# Side-chain preferences at the interface of a minibinder and a TetR-family regulator

A glutamine projects from a helix of the target, a TetR-family transcriptional regulator from Bacillota, placing a polar amide beside a patch of isoleucines and aromatic rings. A helical minibinder of 73 residues is modelled against this surface. All structures and binding outcomes described here are computed predictions, with no affinity measurements to support them.

Target sequence: MSSKFLSLNPEKQERILNAALKEFALKGYENASTNEIVKTAGISKGLLFHYFNNKKELYQFLYNHFADVMVEEFFNELDLSERDIFERMKTLMILKNKLMARHPEVFDFMVAASMETAEEVKEILNNTNTELIQASYSRLFENIDITRFRDEVDIQRAINIIMWTLQGFSNQELEKAKKLNKAHHDFDEAFKEVEVYIEMMKKAFYKNV

Starting binder sequence: SGLTPQEAIFFILLAGALSKQLYRQAKKEGIDDKELKEAYEELQDSVDNGNEDYDDIRRLYQKAIDAYKKARQ

Predicted complex (target, then binder):
């Protein structure tokens, strides 16, 4: 049970979590070794099992814990004062990139998890992603200025197109960074490319562009 | 053939948020329309109660949009 784990000295918690993040990111769920995790963390295997009954429980705690941490940091730093959906989405992308740069080992783990195929953990990944969407709903789209859209535009579908486009672009940049084995992909050039997509969508959806 | 569960949830929650902004905009324009208010409230209640039926939520959203357009005429 993870409640015992949270009572540990914070430095010891960090060593264990970082060791687990690295191993799961490198090997994936199936091939990850608890022996390597305990070796890297400097603890016994018996102690690891005292906190986490098995590899699945360790993975579940790790994924849920860091998903919660990243969401909390994101919304604590998020500035939603910008009412223009395009400017807000740019702010979100900039903040996302800042957080990924701050937590490269968490980012590497989350990338690996997004590609994870092991049946034993698929339900964990799907349930957590659904909860993250629901937790973000009321904040992300709060107070958007709908008056900028052309009268003939279906705003719900327009926002979906915007979100799908930016998500697709983000996934491509993530794939590039992974193939280059770079924790810090050059996002300045990528951001220039996103601006081209945004200008095209503004011309399609907005009045007086 | 259809939306994934995550996509359906996203559409449903977005419909609720946009309906809220639509109703706020109508009030700023001085529109006090019974049909629009009822459509907005029906959609918000459905979203708040956890309706996961995308087609039903899309229908309710379109009802609110149509009421708003009619009230502006």
């Amino acid at each position: 049970m993870s409640s015992k784990f949270l009572s540990l000295n914070p430095e010891k918690q960090e060593r264990i979590l970082n060791a687990a993040l690295k191993e799961f990111a490198l090997k994936g769920y199936e091939n990850a070794s608890t022996n390597e995790i305990v070796k890297t963390a400097g603890i016994s295997k018996g102690l690891l099992f005292h906190y986490f009954n098995n590899k699945k429980e360790l993975y579940q705690f790790l994924y849920n814990h860091f998903a919660d941490v990243m969401v909390e940091e994101f919304f604590n730093e998020l500035d939603l004062s910008e009412r223009d959906i395009f400017e807000r989405m740019k702010t979100l992308m900039i903040l996302k990139n800042k957080l990924m740069a701050r937590h490269p080992e968490v980012f590497d783990f989350m990338v690996a998890a997004s590609m994870e195929t092991a049946e034993e953990v698929k339900e964990i990944l799907n349930n957590t992603n659904t909860e993250l969407i629901q937790a973000s709903y009321s904040r992300l789209f709060e107070n958007i200025d709908i008056t900028r859209f052309r009268d003939e535009v279906d705003i719900q579908r327009a926002i979906n197109i915007i979100m799908w486009t930016l998500q697709g672009f983000s996934n491509q940049e993530l794939e590039k960074a992974k193939k280059l084995n770079k924790a810090h992909h050059d996002f300045d050039e990528a951001f220039k490319e996103v601006e081209v997509y945004i200008e095209m969508m503004k011309k399609a959806f907005y009045k007086n562009v | 053939s259809g939306l994934t569960p995550q996509e359906a949830i996203f559409f449903i929650l977005l419909a609720g948020a946009l309906s809220k902004q639509l109703y706020r905009q109508a009030k700023k324009e001085g529109i006090d329309d019974k049909e629009l208010k009822e459509a907005y409230e029906e959609l918000q209640d459905s979203v708040d109660n956890g309706n996961e039926d995308y087609d039903d939520i899309r229908r309710l959203y379109q009802k609110a949009i149509d009421a708003y357009k009619k009230a502006r005429q």

The glutamine is the target's Gln156, and the hydrophobic patch includes Tyr137, Phe141, Ile146, Ile155 and Ile159. The binder lays its first helix along the patch, while its third helix approaches Asp154 and Gln156. Every mutation is in the binder, and every residue numbered above 73 belongs to the target. Each design is built from the running best, initially the starting sequence, and compared with it.

## The first helix along the hydrophobic patch

Mutating leucine 14 to lysine is expected to hurt binding. Leu14, in the middle of the first helix, rests against the target's Phe141, Gln156 and Ile159, whereas the lysine design cannot be placed reliably on the target. The likely difficulty is the cost of burying a charge among largely nonpolar neighbours, and leucine stays.

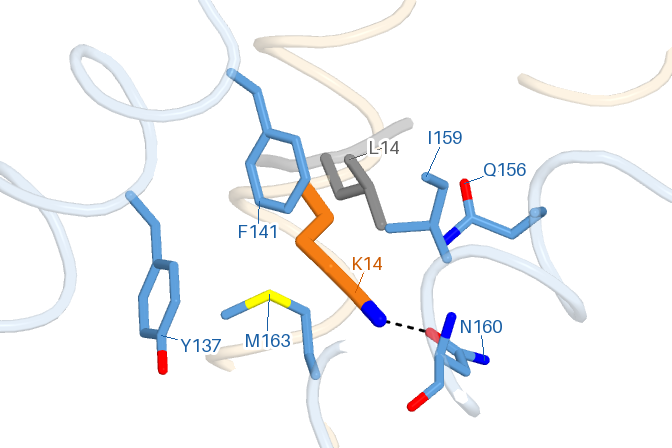
Leucine 14 to lysine, with the old side chain in gray, the new one in orange, and target residues including Phe141, Gln156 and Ile159 in blue. In every panel, a dashed line is a polar contact in that particular model; the text follows the consensus of the predictions, so the two can differ.

Changing leucine 22 to valine is predicted to boost binding. Both side chains touch the target's Ile146 from farther along the same helix, so the contacts do not explain the gain, although the shorter valine may fit more easily. This design becomes the running best.

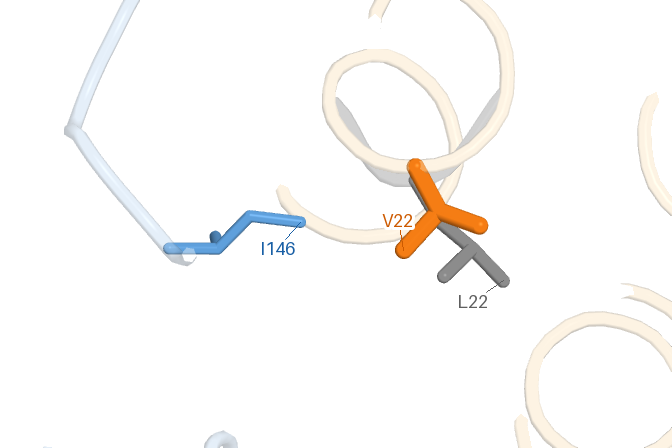
Leucine 22 to valine, beside the target's Ile146.

With glutamine 21 to methionine, predicted binding is reduced. Gln21 lies against the target's Asn143 and Ile146; methionine keeps Asn143 but exchanges Ile146 for Glu142. A polar amide may suit the edge of this target loop better than a thioether does, and glutamine is retained.

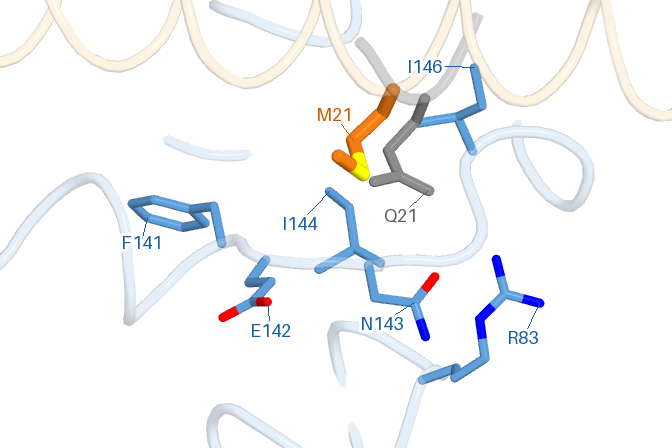
Glutamine 21 to methionine, near the target's Glu142, Asn143 and Ile146.

## The polar borders of the patch

Combining alanine 15 to glutamine with arginine 58 to glutamate is expected to hurt greatly. Ala15 only grazes the target's Gln156, while Arg58, on the third helix, forms a salt bridge with Asp154 and a hydrogen bond with Gln156. No dependable binding arrangement emerges for the double mutant, which is set aside. Glutamate could repel Asp154 and glutamine could crowd Gln156, but their effects cannot be separated.

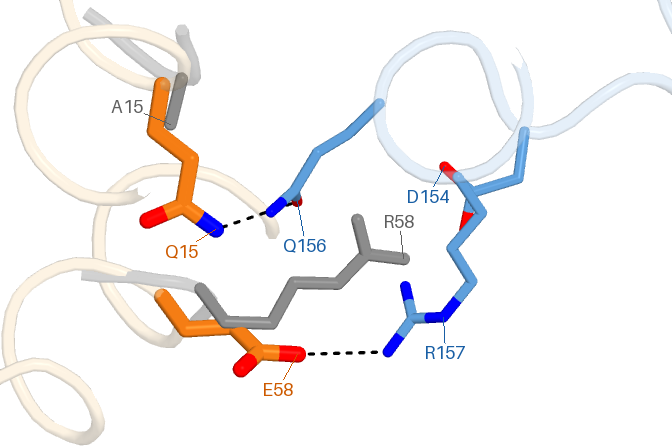
Arginine 58 to glutamate and alanine 15 to glutamine, with the target's Asp154, Gln156 and Arg157.

Mutating glutamine 21 to histidine is predicted to diminish binding sharply. Where glutamine sits against Asn143 and Ile146, histidine leaves the placement of the whole binder uncertain. Taken with the methionine result, this suggests that the position favors a side chain that is both flexible and polar. Gln21 again stays.

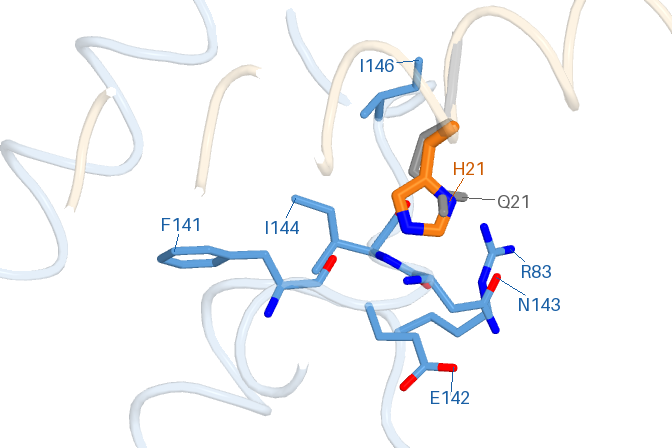
Glutamine 21 to histidine, overlaid on the earlier design's pose, near the target's Arg83, Asn143 and Ile146.

Predicted binding is essentially unchanged by phenylalanine 11 to aspartate. On the first helix, Phe11 leans on the target's Gln156 and hydrogen bonds to it through the backbone. Aspartate preserves the backbone bond and replaces the ring's packing with a hydrogen bond to Asn160. The gain and loss may roughly cancel, and the mutation is not carried forward.

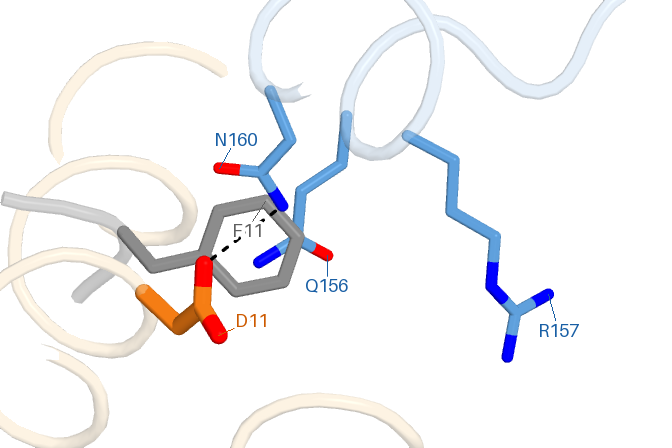
Phenylalanine 11 to aspartate, facing the target's Gln156, Arg157 and Asn160.

## The surface around Tyr137 and Phe141

Changing leucine 13 to alanine is expected to help. Alanine still contacts the target's Gln134 and Tyr137, as leucine does, and the binder's Ile9, a helical turn away, gains packing against those same residues. Removing bulk plausibly lets the two helices settle together more closely. Ala13 joins Val22 in the running best.

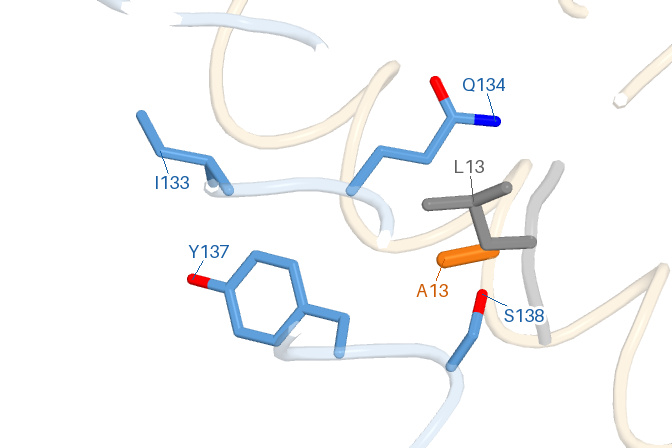
Leucine 13 to alanine, against the target's Ile133, Gln134, Tyr137 and Ser138.

For alanine 17 to phenylalanine, predicted binding is reduced. Ala17 touches the target's Phe141, and the new ring reaches Ile144 and Ile146 as well. Elsewhere the interface shifts: Phe11 moves from Gln156 to Met163, Leu18 picks up Ile146, Phe10 loses Asn160, and Ala13 loses Gln134. The ring may be wedging the helix out of position despite its extra local packing, and alanine remains.

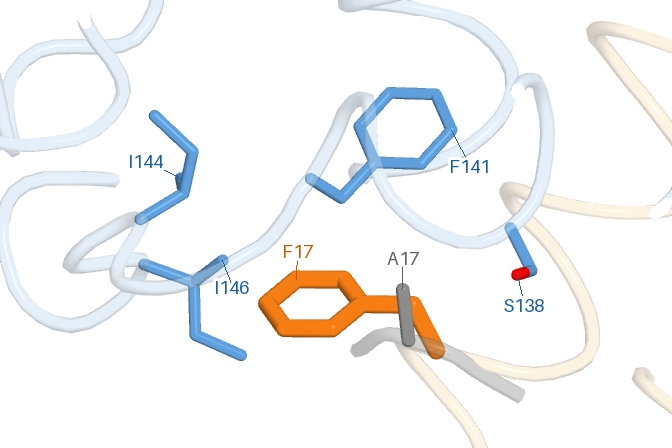
Alanine 17 to phenylalanine, among the target's Phe141, Ile144 and Ile146.

Mutating alanine 17 to tyrosine is predicted to diminish binding severely. Tyrosine lies against Phe141, Glu142 and Ile144 and hydrogen bonds to the target backbone at Phe141, Asn143 and Ile144. The binder's Glu7 also gains a bond to Trp164, but Ala13 parts from Gln134, Leu18 from Ile159, and Gln21 from Asn143. Both aromatic replacements thus appear to disturb the seating that a small residue allows. Ala17 is kept.

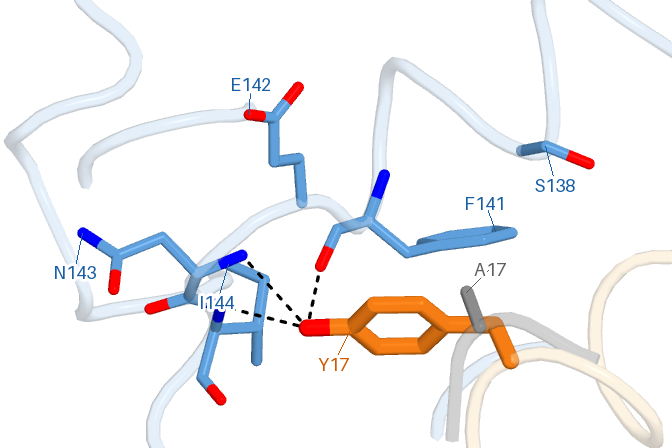
Alanine 17 to tyrosine, beside the target's Phe141, Glu142, Asn143 and Ile144.

## Around Gln156 and the Asn143 loop

Changing arginine 58 to histidine is expected to hurt. Histidine hydrogen bonds to the target's Asp154, Gln156 and Arg157 and rests against the last of these, while the binder's Leu3 gains contact with Trp164. The salt bridge to Asp154, however, is lost. That charge pairing seems worth more than the bonds of a mostly neutral ring, even with the positive Arg157 nearby, and Arg58 stays.

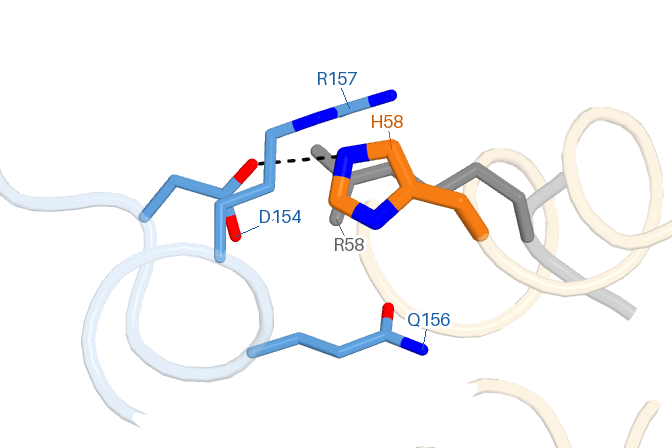
Arginine 58 to histidine, with the target's Asp154, Gln156 and Arg157.

With phenylalanine 11 to glutamine, predicted binding is greatly improved. Glutamine keeps the backbone bond to Gln156 and adds side-chain hydrogen bonds to Gln156 and Asn160. The binder's Tyr54 also bonds to Gln156, although Phe10 loses Asn160 and Arg72 nears the similarly charged Lys207. Longer than aspartate and able both to donate and to accept hydrogen bonds, glutamine probably matches the target's amides more fully. This design becomes the running best.

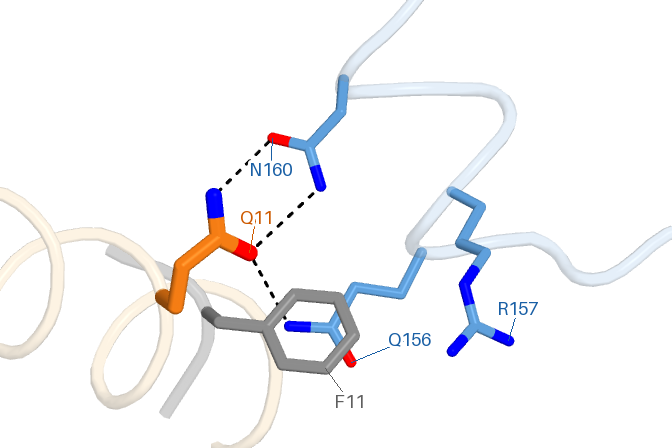
Phenylalanine 11 to glutamine, facing the target's Gln156, Arg157 and Asn160.

The mutation of arginine 24 to lysine leaves predicted binding about the same. Arg24, on the first helix, has no persistent partner in the running best, whereas lysine hydrogen bonds to the target's Asn143. An exposed bond of this kind may offer little over bonding to water, and the mutation is not adopted.

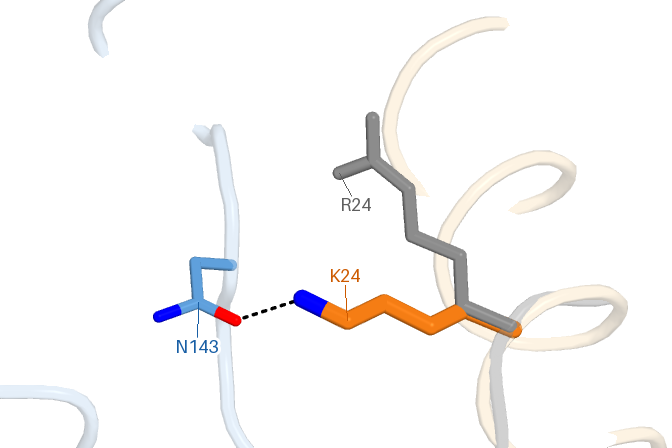
Arginine 24 to lysine, near the target's Asn143.

Pairing glycine 16 to lysine with arginine 24 to lysine is expected to make little difference. Neither original residue engages the target consistently, and Lys16 and Lys24 merely brush Ser138 and Asn143, respectively. The backbone of Ala13 gains a hydrogen bond to Ser138 without evident benefit. Both mutated positions appear peripheral, and the running best stands.

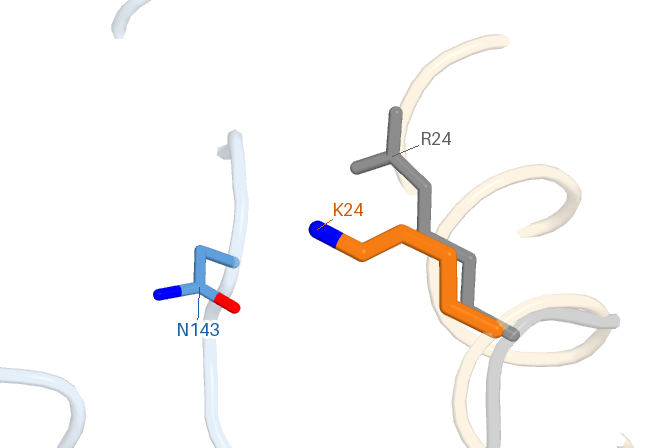
Arginine 24 to lysine in the paired design, beside the target's Asn143.

Changing glutamine 11 to threonine is predicted to diminish binding substantially. The backbone bond to Gln156 survives, but the side-chain bonds to Gln156 and Asn160 disappear. Tyr54 also loses its bond to Gln156, and Ile9 its contact with Tyr137. Polarity alone seems insufficient here, since the short, branched threonine presumably cannot reach the target's amides. Gln11 is retained.

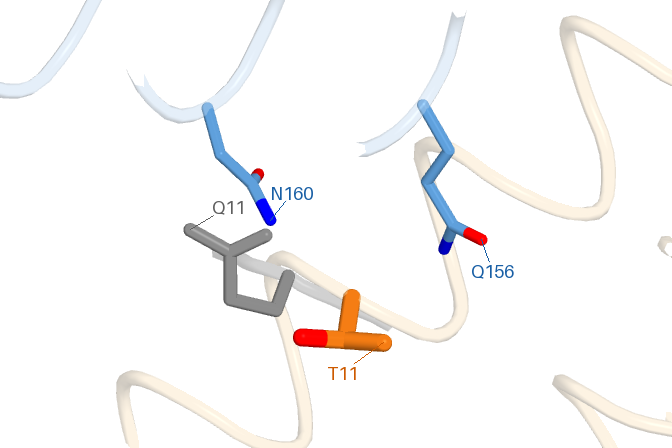
Glutamine 11 to threonine, with the target's Gln156 and Asn160.

## The binder's aromatic and leucine contacts

When phenylalanine 10 to isoleucine accompanies glutamine 25 to isoleucine, predicted binding is largely unchanged. Ile10 keeps the ring's contacts with the target's Tyr137 and Phe141 but not Met163, while Ile25 adds Ile146 to the existing contact with Thr147. Among other shifts, Gln21 bonds to Arg83 and Ile9 leaves Tyr137. The mutations may each be neutral or may offset one another, and neither is kept.

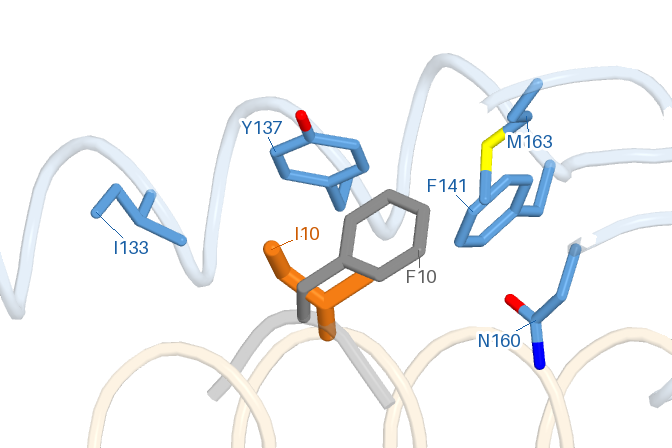
Phenylalanine 10 to isoleucine, near the target's Tyr137, Phe141 and Met163.

Mutating tyrosine 54 to serine is expected neither to help nor to hurt appreciably. From the third helix, tyrosine touches and hydrogen bonds to the target's Gln156, while serine makes no lasting contact. Gln156 also loses the backbone bond from Gln11 and packing from Tyr61, but gains packing from Arg58. Tyr54 stays, although its bond appears dispensable, perhaps because Arg58 compensates.

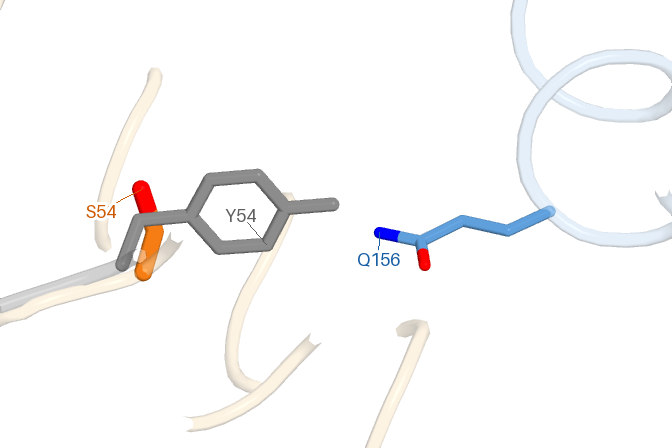
Tyrosine 54 to serine, beside the target's Gln156.

Predicted binding is sharply reduced by leucine 14 to glutamate together with leucine 18 to phenylalanine. Between them, the leucines cover the target's Phe141, Ile155, Gln156 and Ile159, and without them the modelled complex is too uncertain to interpret. A buried charge at position 14 would fit the earlier lysine result, but crowding by Phe18 could also contribute. Both leucines remain.

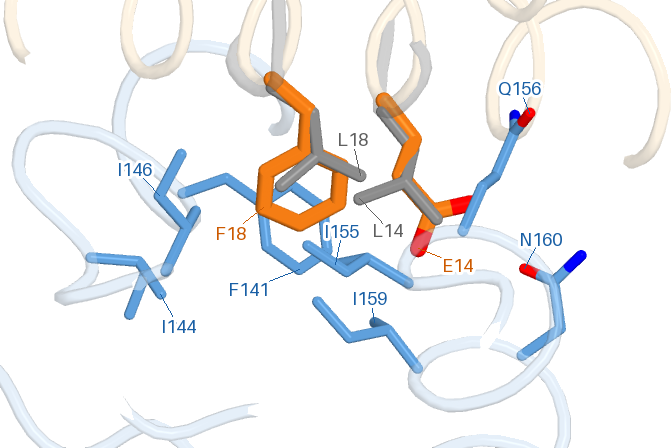
Leucine 14 to glutamate and leucine 18 to phenylalanine, with target residues including Phe141, Ile155, Gln156 and Ile159.

Combining phenylalanine 10 to glutamate with glycine 16 to lysine is predicted to boost binding. Phe10 sits against the target's Tyr137, Phe141 and Met163, whereas Glu10 only skims Ile133 and Tyr137, and Lys16 scarcely reaches Gln134. Around them, Gln6 gains a hydrogen bond to Asn129, Ala13 meets Ile133 and Leu14 meets Tyr137, while Ile9 loses packing against Gln134 and Tyr137, and Gln21 against Asn143.

These contacts do not clearly explain the gain. The helix may sit better, or be stabilized by the replacement of glycine. Lys16 brings no benefit in its earlier pairing, but Glu10 is never tested alone, so the improvement belongs to the pair. Both mutations are carried forward.

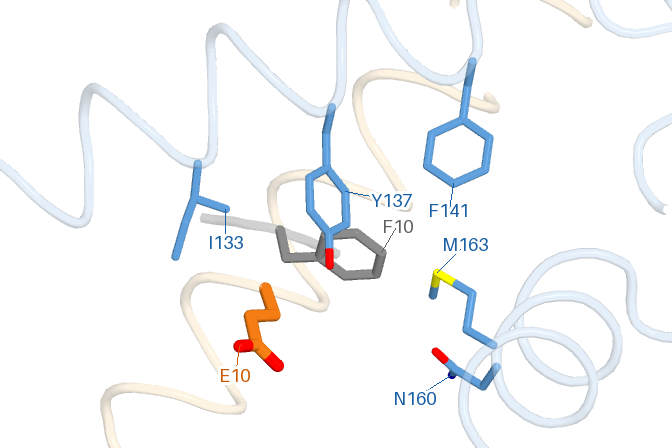
Phenylalanine 10 to glutamate, near the target's Ile133, Tyr137, Phe141 and Met163.

## The interface as a whole

This last design is the best overall, with predicted binding greatly improved over the start. It carries phenylalanine 10 to glutamate, phenylalanine 11 to glutamine, leucine 13 to alanine, glycine 16 to lysine and leucine 22 to valine, and its interface is modelled with confidence.

Final binder sequence: SGLTPQEAIEQIALAKALSKQVYRQAKKEGIDDKELKEAYEELQDSVDNGNEDYDDIRRLYQKAIDAYKKARQ

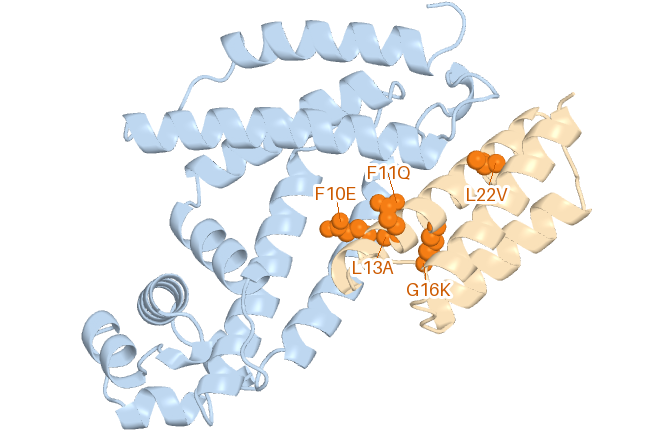
The final complex, with the target in pale blue, the binder in pale orange, and side chains that differ from the start as orange spheres.

The predictions favor a binder with leucines at positions 14 and 18, covering the target's Tyr137, Phe141, Ile155 and Ile159. Compact side chains suit the surrounding positions: alanine at 13 and 17, and valine at 22. At the polar borders, the preferred residues are glutamine at 11 to bond with Gln156 and Asn160, glutamine at 21 against the Asn143 loop, and arginine at 58 to pair with Asp154. Positions 16, 24 and 54 appear more permissive, and position 10 need not be aromatic.

The same predictions disfavor charge at position 14, aromatic rings at 17, methionine or histidine at 21, threonine at 11, and loss of the salt bridge at 58. Above all, they favor a closely seated first helix whose polar side chains reach their partners, over added bulk that makes new contacts while displacing its neighbours.